A minibinder for pyridoxine 5'-phosphate synthase

The binder covered a surface of helices and loops where exposed hydrophobic side chains lay among histidines and arginines. That surface belonged to pyridoxine 5'-phosphate synthase from the Bacteroidota/Chlorobiota group, an enzyme of vitamin B6 synthesis. All structures and binding outcomes here were predicted by computer, and none was measured.

Target sequence: MNSLLLQVMSTAIIIFDEKNTEPNAMRLSVNIDHIATLRNARNEFDPDPVEAALIAEKSGAAGIVCHLREDRRHIRDLDLERLRQAVTTKLDLEMAMTQEMQEIALKTKPELVTLVPEKREELTTEGGFDITRHYKTLAEFIKPLNDASIAVSIFIEPEQNAIDLAKKAGADIVELHTGIYSLKKTDEEREKELEKIRHAALFAKTLGLSVVAGHGLNYRNAASFSRIMQIEEVSIGHAIIARAAFTGLEAAVKEMLQLLRREA

Starting binder, 79 residues: MPFLRRNDEEARDLFEEAMRADLSEDLTEQGGPEALDLFSPDVDDAEVAAAHDRYDAEDLAELLEYRRMRRERRRARRR

Folding the sequences together gives this model.
């Protein structure tokens, strides 16, 4: 037993190190929710979000994101069960801060849970999770997940106060909301928003948090994030699935990875 | 994956239809039936982007992508 266990642990470490040997590479997590949305609209088996996840991984994605909503509009419970069995990189379960979702996460054992708002009272004006409003219960919610070795990320505004509260509540990661950035049209406006995100990322790193970014990123705006070394990963869904309707999913994922390459 | 292959017009049609339905549901939950006005070609993209004080920024970003795809497909059909 101890010899086999040591082999399994050593193999896992080697595999992880090989996938993470490019020290300046930005990682991409692919959100496959909209594959499930398409499947649901067809009322068929295709397109299968599990098959999409496997293609995304083979194409170079470092993780798979899915959001199990209370209304199950995109992925469904069986999809999540199948994804847990199939995903080899990292499963990131986006979910609301509810007892039902906590119980599902503890059963599923994803590598990562990302807490996202689903109801209007959970939102900031900009669309991130309103951590100031919910801080008192957040630490109690996170603790059982951490005790089960599930990392926790919180989807928040790129603000120092929100980041500080996320750290104090026990988050391991902050996902900085890029929605406002994604709506800007001019280079000047985009750079202004990007600077806010860069400053927030720097602050989060001083607290020992890992930093990711997401929501609203696409093929026209994602490349700028390659310049922010404190951001380790971006999470992208809709834009990749939309592109895949033209190029196929493998090409869409590889094209996004090209945009995210860091220049030496 | 045979669905979402390169140059699959059926996949583009399904994507457009499914995303319009999904966005319509999300936006009307946030702002009632007036939210559907954001799909109108009479509302420009700057006006859509400016609505982030009322609607979730990610939903607006997805709507902008939807509107762009619609314009590109209409332009291609006229040729």
């Amino acid at each position: 037993m101890n010899s086999l266990l040591l082999q399994v642990m050593s193999t896992a470490i080697i595999i992880f190190d090989e996938k993470n040997t490019e020290p300046n590479a930005m990682r991409l997590s692919v959100n496959i929710d909209h594959i499930a949305t398409l499947r649901n609209a067809r009322n068929e088996f295709d397109p299968d979000p599990v098959e999409a996840a496997l293609i995304a991984e083979k194409s170079g994605a470092a993780g798979i994101v899915c959001h199990l909503r209370e209304d199950r509009r995109h992925i469904r419970d069986l999809d999540l069960e199948r994804l847990r069995q199939a995903v080899t990189t990292k499963l990131d379960l986006e979910m609301a801060m509810t007892q039902e979702m906590q119980e599902i996460a503890l059963k599923t054992k994803p590598e990562l849970v990302t807490l996202v708002p689903e109801k209007r009272e959970e939102l900031t004006t900009e669309g991130g999770f309103d951590i100031t409003r919910h801080y008192k219960t957040l630490a109690e919610f996170i603790k059982p997940l951490n005790d089960a070795s599930i990392a926790v990320s919180i989807f928040i505004e790129p603000e120092q106060n929100a980041i500080d509260l996320a750290k104090k509540a026990g988050a391991d990661i902050v996902e900085l909301h890029t929605g406002i950035y994604s709506l800007k049209k001019t280079d000047e406006e985009r750079e202004k928003e990007l600077e806010k995100i860069r400053h927030a990322a720097l602050f989060a790193k001083t607290l020992g948090l890992s930093v990711v970014a997401g929501h609203g990123l696409n093929y026209r705006n994602a490349a700028s994030f390659s310049r922010i070394m404190q951001i380790e990963e971006v999470s992208i869904g809709h834009a990749i699935i939309a592109r895949a309707a033209f190029t196929g999913l493998e090409a869409a994922v590889k094209e996004m990875l090209q945009l995210l390459r860091r220049e030496a | 994956m045979p669905f979402l292959r390169r140059n699959d017009e059926e996949a583009r049609d399904l994507f457009e239809e499914a995303m319009r339905a999904d966005l319509s549901e999300d936006l009307t939950e946030q702002g009632g039936p007036e939210a559907l006005d954001l799909f109108s070609p009479d509302v420009d993209d700057a006006e859509v982007a400016a609505a982030h004080d009322r609607y979730d920024a990610e939903d607006l970003a997805e709507l902008l992508e939807y509107r762009r795809m619609r314009r590109e497909r209409r332009r291609a059909r006229r040729r």

Each variant made two replacements in the binder and was compared with the running best, initially the starting design.

Replacing arginine 6 with phenylalanine and alanine 61 with glutamate had a strongly unfavorable predicted effect. Arg6 had no steady partner, while Ala61 lay at the edge of target Ser182, Leu183 and Gly216. Glutamate may have been too large there, but the variant could not be placed reliably, leaving the cause open.

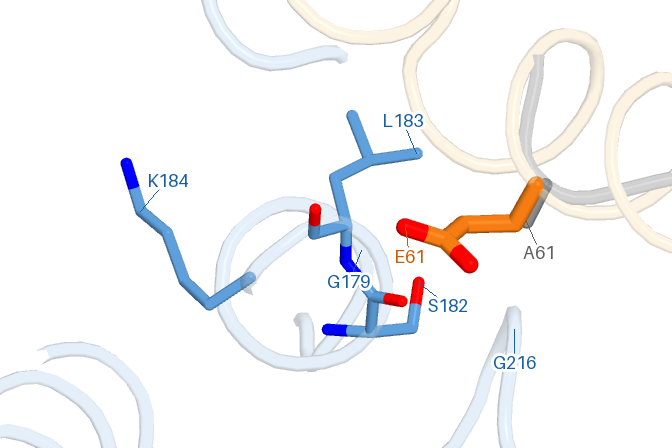
Alanine 61 to glutamate, overlaid on the earlier pose near target Ser182, Leu183 and Gly216, with the old side chain gray, the new one orange and target residues blue. Each close-up shows one of several predicted models, with close polar atoms joined by dashes; the text follows the consensus of the predictions, so the two can differ.

For leucine 4 to tryptophan with arginine 54 to tyrosine, the computed verdict was a badly impaired binder. Leu4 had brushed target Ile35, Gly248 and Leu249, and Arg54 had grazed target Arg120. Such light contacts did not explain why no dependable complex emerged.

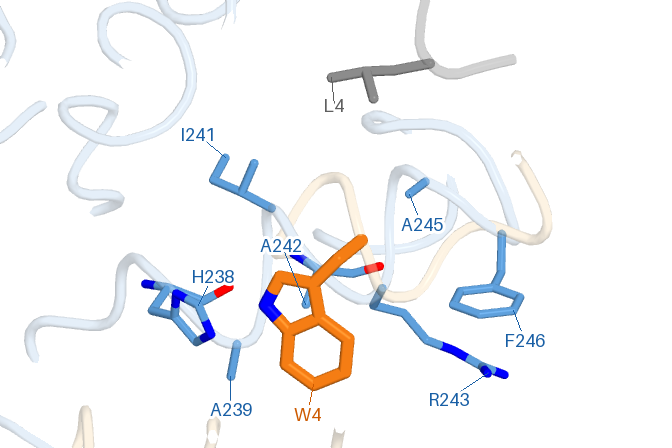
Leucine 4 to tryptophan, overlaid on the earlier pose with target Ile241, Ala245 and Phe246.

Alanine 18 to leucine with aspartate 26 to tryptophan was predicted to make a far worse binder. Ala18 had sat near target Leu38 and Ala41, and Asp26 had formed a salt bridge with target Arg73. The new pose was uncertain, and either added bulk or lost charge could have been responsible.

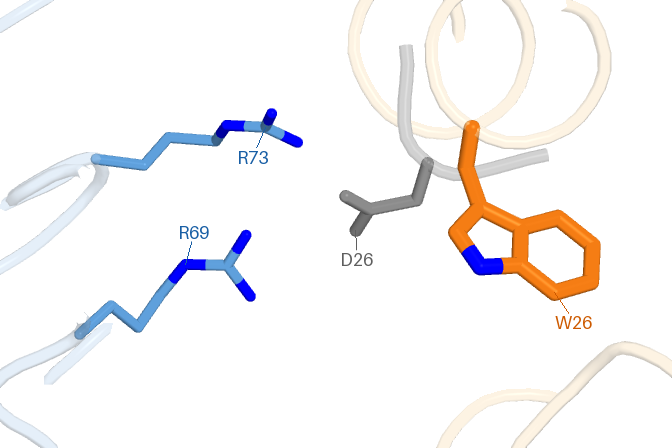
Aspartate 26 to tryptophan, overlaid on the earlier pose beside target Arg69 and Arg73.

Engineered into the running best, aspartate 8 to valine and glutamate 25 to aspartate greatly loosened modelled binding. Asp8 had only skimmed target Ala245, whereas Glu25 had lain against target Arg73 in a salt bridge. The shorter acid may have reached Arg73 less well, though no reliable structure showed this.

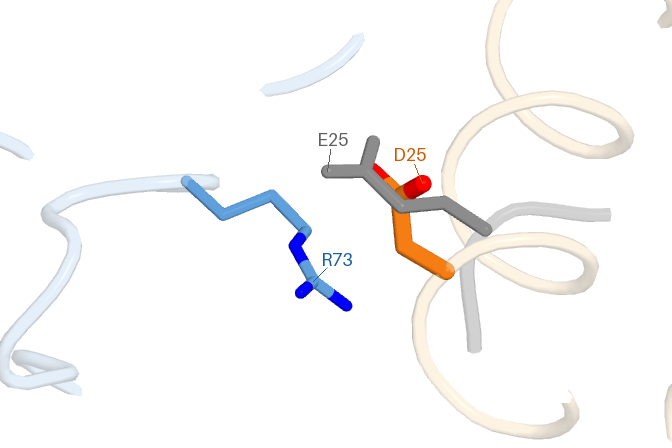
Glutamate 25 to aspartate beside target Arg73.

Against the target, histidine 52 to glutamine with glutamate 62 to phenylalanine was predicted to perform far worse than the running best. His52 had rested on target Ile180 and Leu183, and Glu62 on target His238. Two contact sites changed together, and the binder's placement became uncertain.

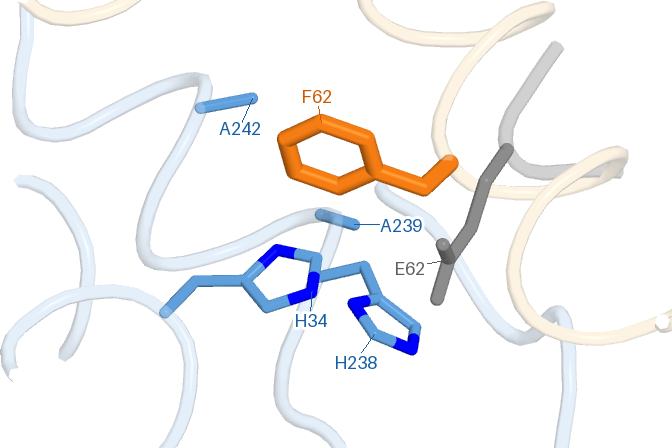
Glutamate 62 to phenylalanine near target His34 and His238.

With leucine 4 to aspartate and arginine 54 to glutamate, binding was expected to fall sharply. As with aromatics at these positions, no convincing complex formed. An acid plausibly suited Leu4's nonpolar surroundings poorly, but the two positions were never varied separately.

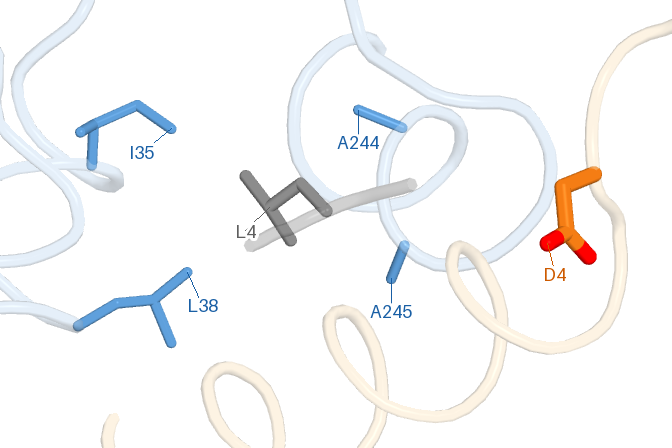
Leucine 4 to aspartate, overlaid on the earlier pose near target Ile35, Leu38, Ala244 and Ala245.

The computed effect of arginine 6 to histidine with leucine 14 to valine was strongly unfavorable. Arg6 had no lasting contact to lose, while Leu14 had lightly met target Leu38 and Arg42. Valine is shorter and less suited to helices, which may have mattered, but the variant gave no trustworthy pose.

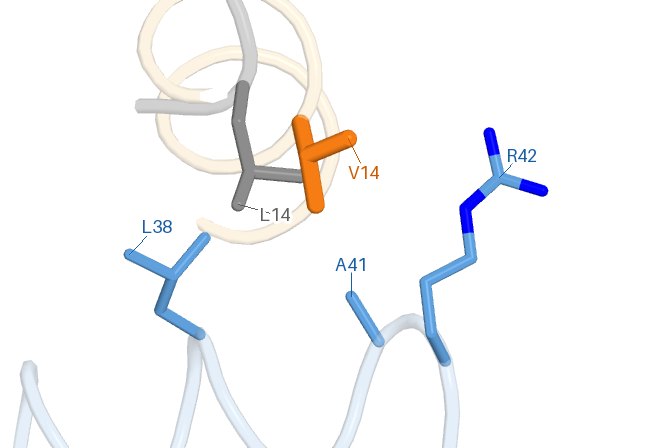
Leucine 14 to valine near target Leu38, Ala41 and Arg42.

For phenylalanine 15 to tyrosine with glutamate 72 to arginine, the predicted verdict was an improved binder, and both were carried forward. Phe15 had nestled among target Leu38, His238, Ile241 and Ala242. Tyr15 stayed against His238 and Ala242 and added a hydrogen bond to His238, a natural partner for its hydroxyl. Arg72, unlike the glutamate, reached target Phe246, despite the like charge of target Arg243 nearby. Binder Phe3, Leu4 and Met19 also gained contacts with target Ile241, Pro47 and Leu38, respectively. Neither replacement could be credited alone.

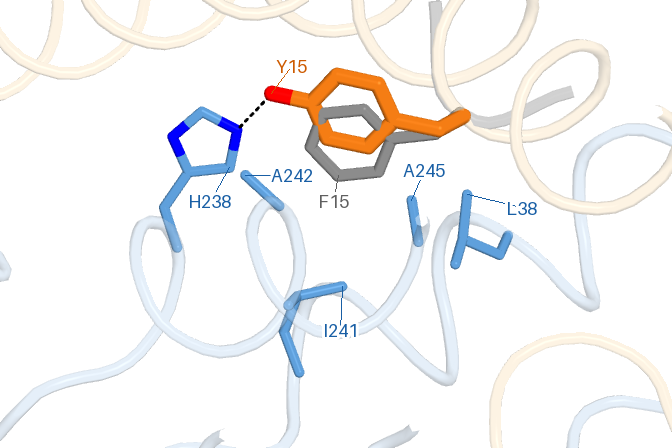
Phenylalanine 15 to tyrosine among target Leu38, His238, Ile241 and Ala242.

Leucine 14 to phenylalanine with alanine 57 to glutamate was expected to give a much poorer binder. Leu14 now lay firmly against target Leu38 and Arg42, and Ala57 against target Gly179. Either larger side chain might have crowded a close fit, although the new arrangement was unresolved.

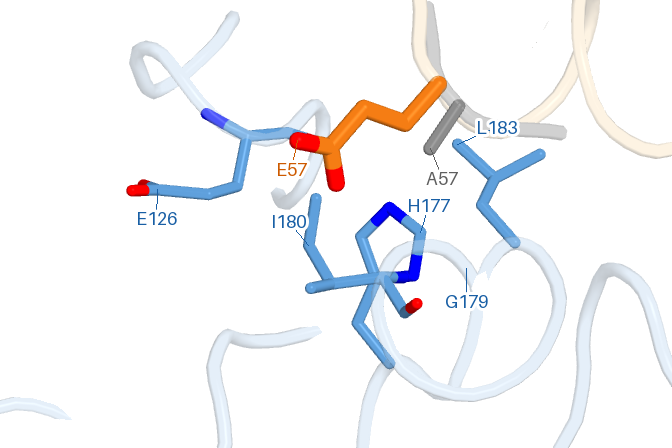
Alanine 57 to glutamate, overlaid on the earlier pose near target Glu126, His177 and Gly179.

Built into the running best, glutamate 10 to lysine and glutamate 17 to aspartate severely weakened predicted binding. Both glutamates had formed salt bridges with target Arg42. Reversing one charge and shortening the other side chain probably disrupted that pairing, and no dependable pose remained.

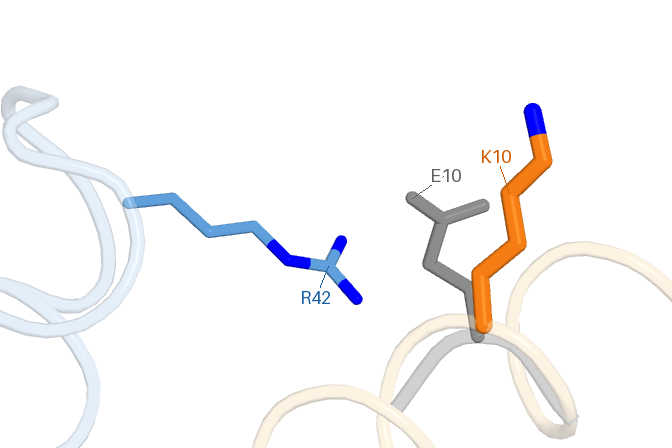
Glutamate 10 to lysine, overlaid on the earlier pose beside target Arg42.

The variant with alanine 57 to glycine and arginine 68 to valine performed far below the running best in the predictions. Ala57 had met target Gly179, and Arg68 had leaned on target Arg220 despite their like charges. The binder could not be placed with confidence. Both new residues favor helices less, so the helix carrying them may have suffered along with the packing.

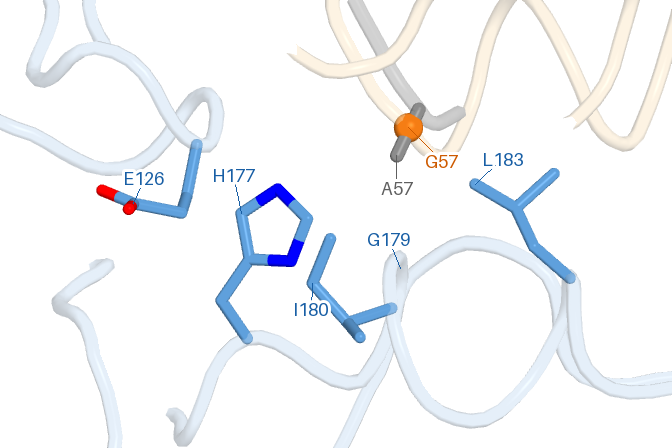
Alanine 57 to glycine near target Gly179, Ile180 and Leu183.

With arginine 6 to glycine and alanine 46 to aspartate, binding was expected to increase, and both joined the running best. Neither old residue had held a steady contact. Gly6 lightly touched the target stretch from Ala244 to Gly248, and Asp46 formed a salt bridge with target Lys185, while binder Asn7 lost its packing and a hydrogen bond with target Phe246. The gain may have come from a more pliable loop, the new charge pair or both.

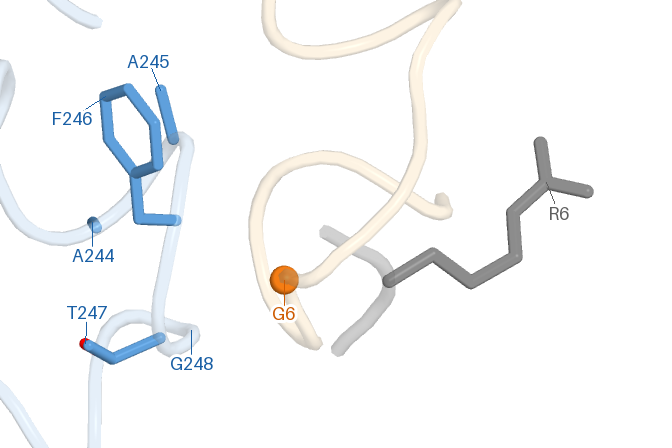
Arginine 6 to glycine beside target Ala244 through Gly248.

Proline 2 to arginine with methionine 69 to phenylalanine had a favorable predicted effect, and both were kept. Pro2 had no regular partner, and Arg2 only grazed target Asp46. Phe69 retained methionine's contacts with target Ala242 and Phe246 and added Ala245, suggesting that a broad ring suited this nonpolar patch, though its contribution was not isolated. Binder Asn7 gained a backbone hydrogen bond with target Ala245, while binder Tyr15 lost contact with that alanine and binder Glu65 lost its salt bridge to target Arg220.

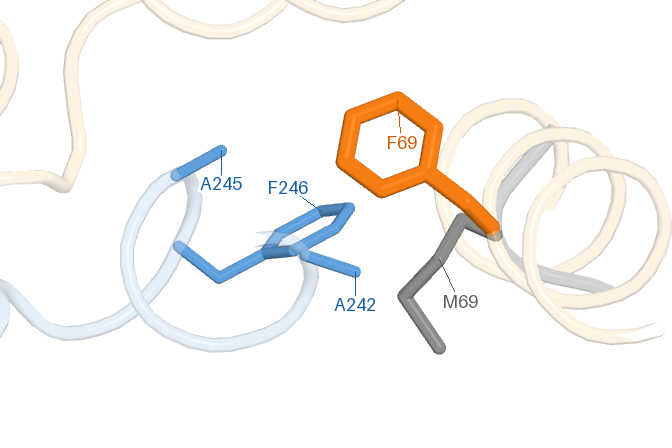
Methionine 69 to phenylalanine against target Ala242, Ala245 and Phe246.

For aspartate 22 to phenylalanine with glutamate 62 to proline, the modelled verdict was a severely impaired binder. Asp22 had touched target Thr37 and paired with target Arg73, while Glu62 had hydrogen-bonded to target His34 and rested on His238. No credible pose emerged, perhaps because both acids were gone or because proline distorted the helix.

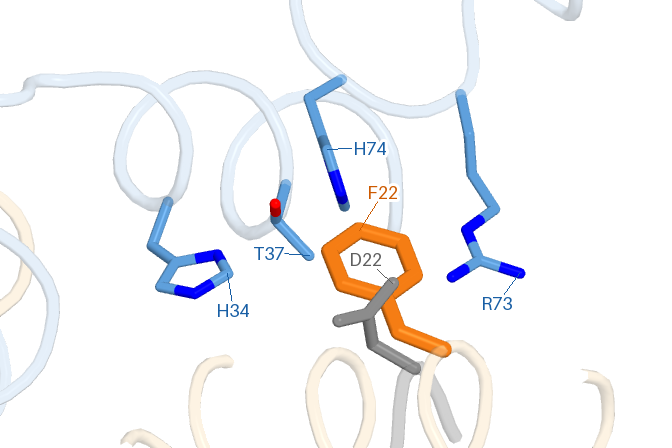
Aspartate 22 to phenylalanine, overlaid on the earlier pose near target Thr37 and Arg73.

Arginine 68 to leucine with arginine 73 to tyrosine was predicted to be roughly neutral and was not kept. Leu68 removed a like charge from beside target Arg220 and scarcely touched it, and binder Glu65 regained its salt bridge there. Binder position 73 still only brushed target Phe246. Any benefit may have been offset as binder Asn7 lost its bond to target Ala245 and binder Ala49 left target Leu183.

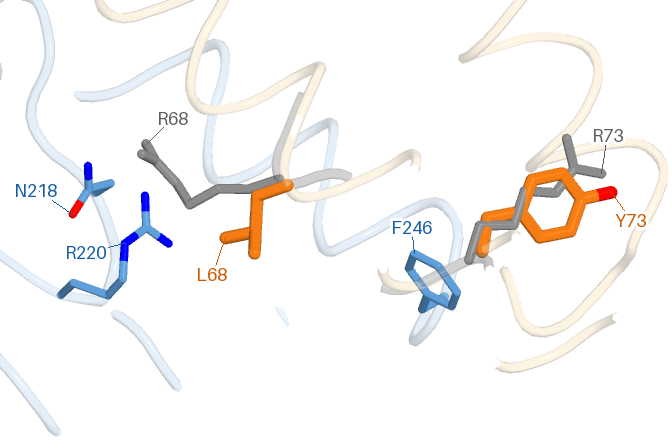
Arginine 68 to leucine and arginine 73 to tyrosine with target Asn218, Arg220 and Phe246.

Introduced into the running best, glutamate 58 to aspartate and arginine 72 to methionine left computed binding about the same and were not adopted. Asp58 kept the hydrogen bond to target His215 and added one to His177. Met72 held on to target Phe246 without arginine's like charge near target Arg243. Binder Glu65 again paired with target Arg220, but binder Ala49 and Leu60 came away from target Leu183, possibly cancelling the gains.

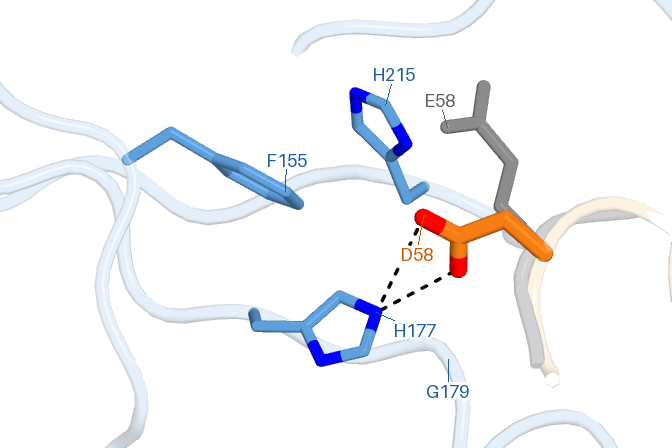
Glutamate 58 to aspartate near target His177 and His215.

Glutamate 17 to alanine with arginine 73 to asparagine was predicted to perform on par with the running best, which stayed unchanged. Ala17 gave up the salt bridge to target Arg42, and Asn73 remained at the fringe of target Phe246. Binder Tyr15 and Met19 gained packing, while binder Leu4 and Leu14 lost some and Arg12 lost a hydrogen bond. The Glu17 bridge thus seemed dispensable, pointing tentatively to Lys10 as the problem when positions 10 and 17 changed together.

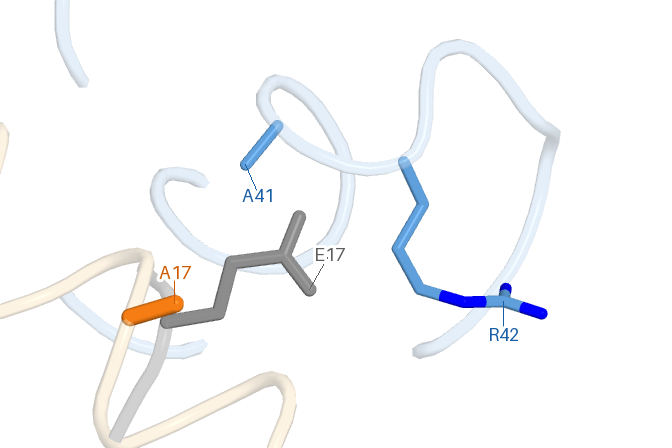
Glutamate 17 to alanine beside target Ala41 and Arg42.

The best design overall carried proline 2 to arginine, arginine 6 to glycine, phenylalanine 15 to tyrosine, alanine 46 to aspartate, methionine 69 to phenylalanine and glutamate 72 to arginine. It was predicted to bind far better than the start, with a confidently modelled interface.

Final sequence: MRFLRGNDEEARDLYEEAMRADLSEDLTEQGGPEALDLFSPDVDDDEVAAAHDRYDAEDLAELLEYRRFRRRRRRARRR

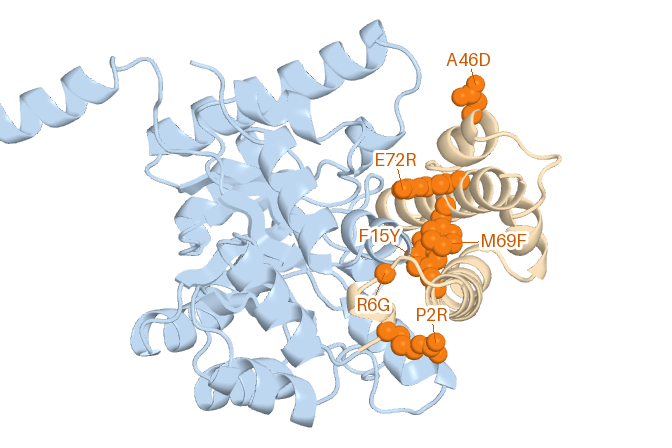
The final complex, with the target pale blue, the binder pale orange and side chains that differ from the start as orange spheres.

The predictions favored nonpolar cover for the target's hydrophobic patches: binder Phe3 and Leu4 around target Pro47, binder Leu14 and Ala18 on target Leu38, and binder Phe69 on target Ala242, Ala245 and Phe246. Polar partners suited the histidines, with binder Tyr15, Glu58 and Glu62 bonding to target His238, His215 and His34, respectively. The favored design also set acids against basic residues, notably binder Asp22, Glu25 and Asp26 around target Arg73 and binder Asp46 by target Lys185, and had glycine at position 6.

Binder positions 17, 58, 68, 72 and 73 tolerated certain replacements without a predicted gain. The predictions disfavored variants that disturbed the acids facing target Arg73, reversed binder Glu10, replaced binder Leu4 with Arg54 also changed, altered Leu14, Ala57 or Glu62, or enlarged Ala18 or Ala61. Because every replacement came with a partner, these cautions applied more firmly to the pairs than to any single residue.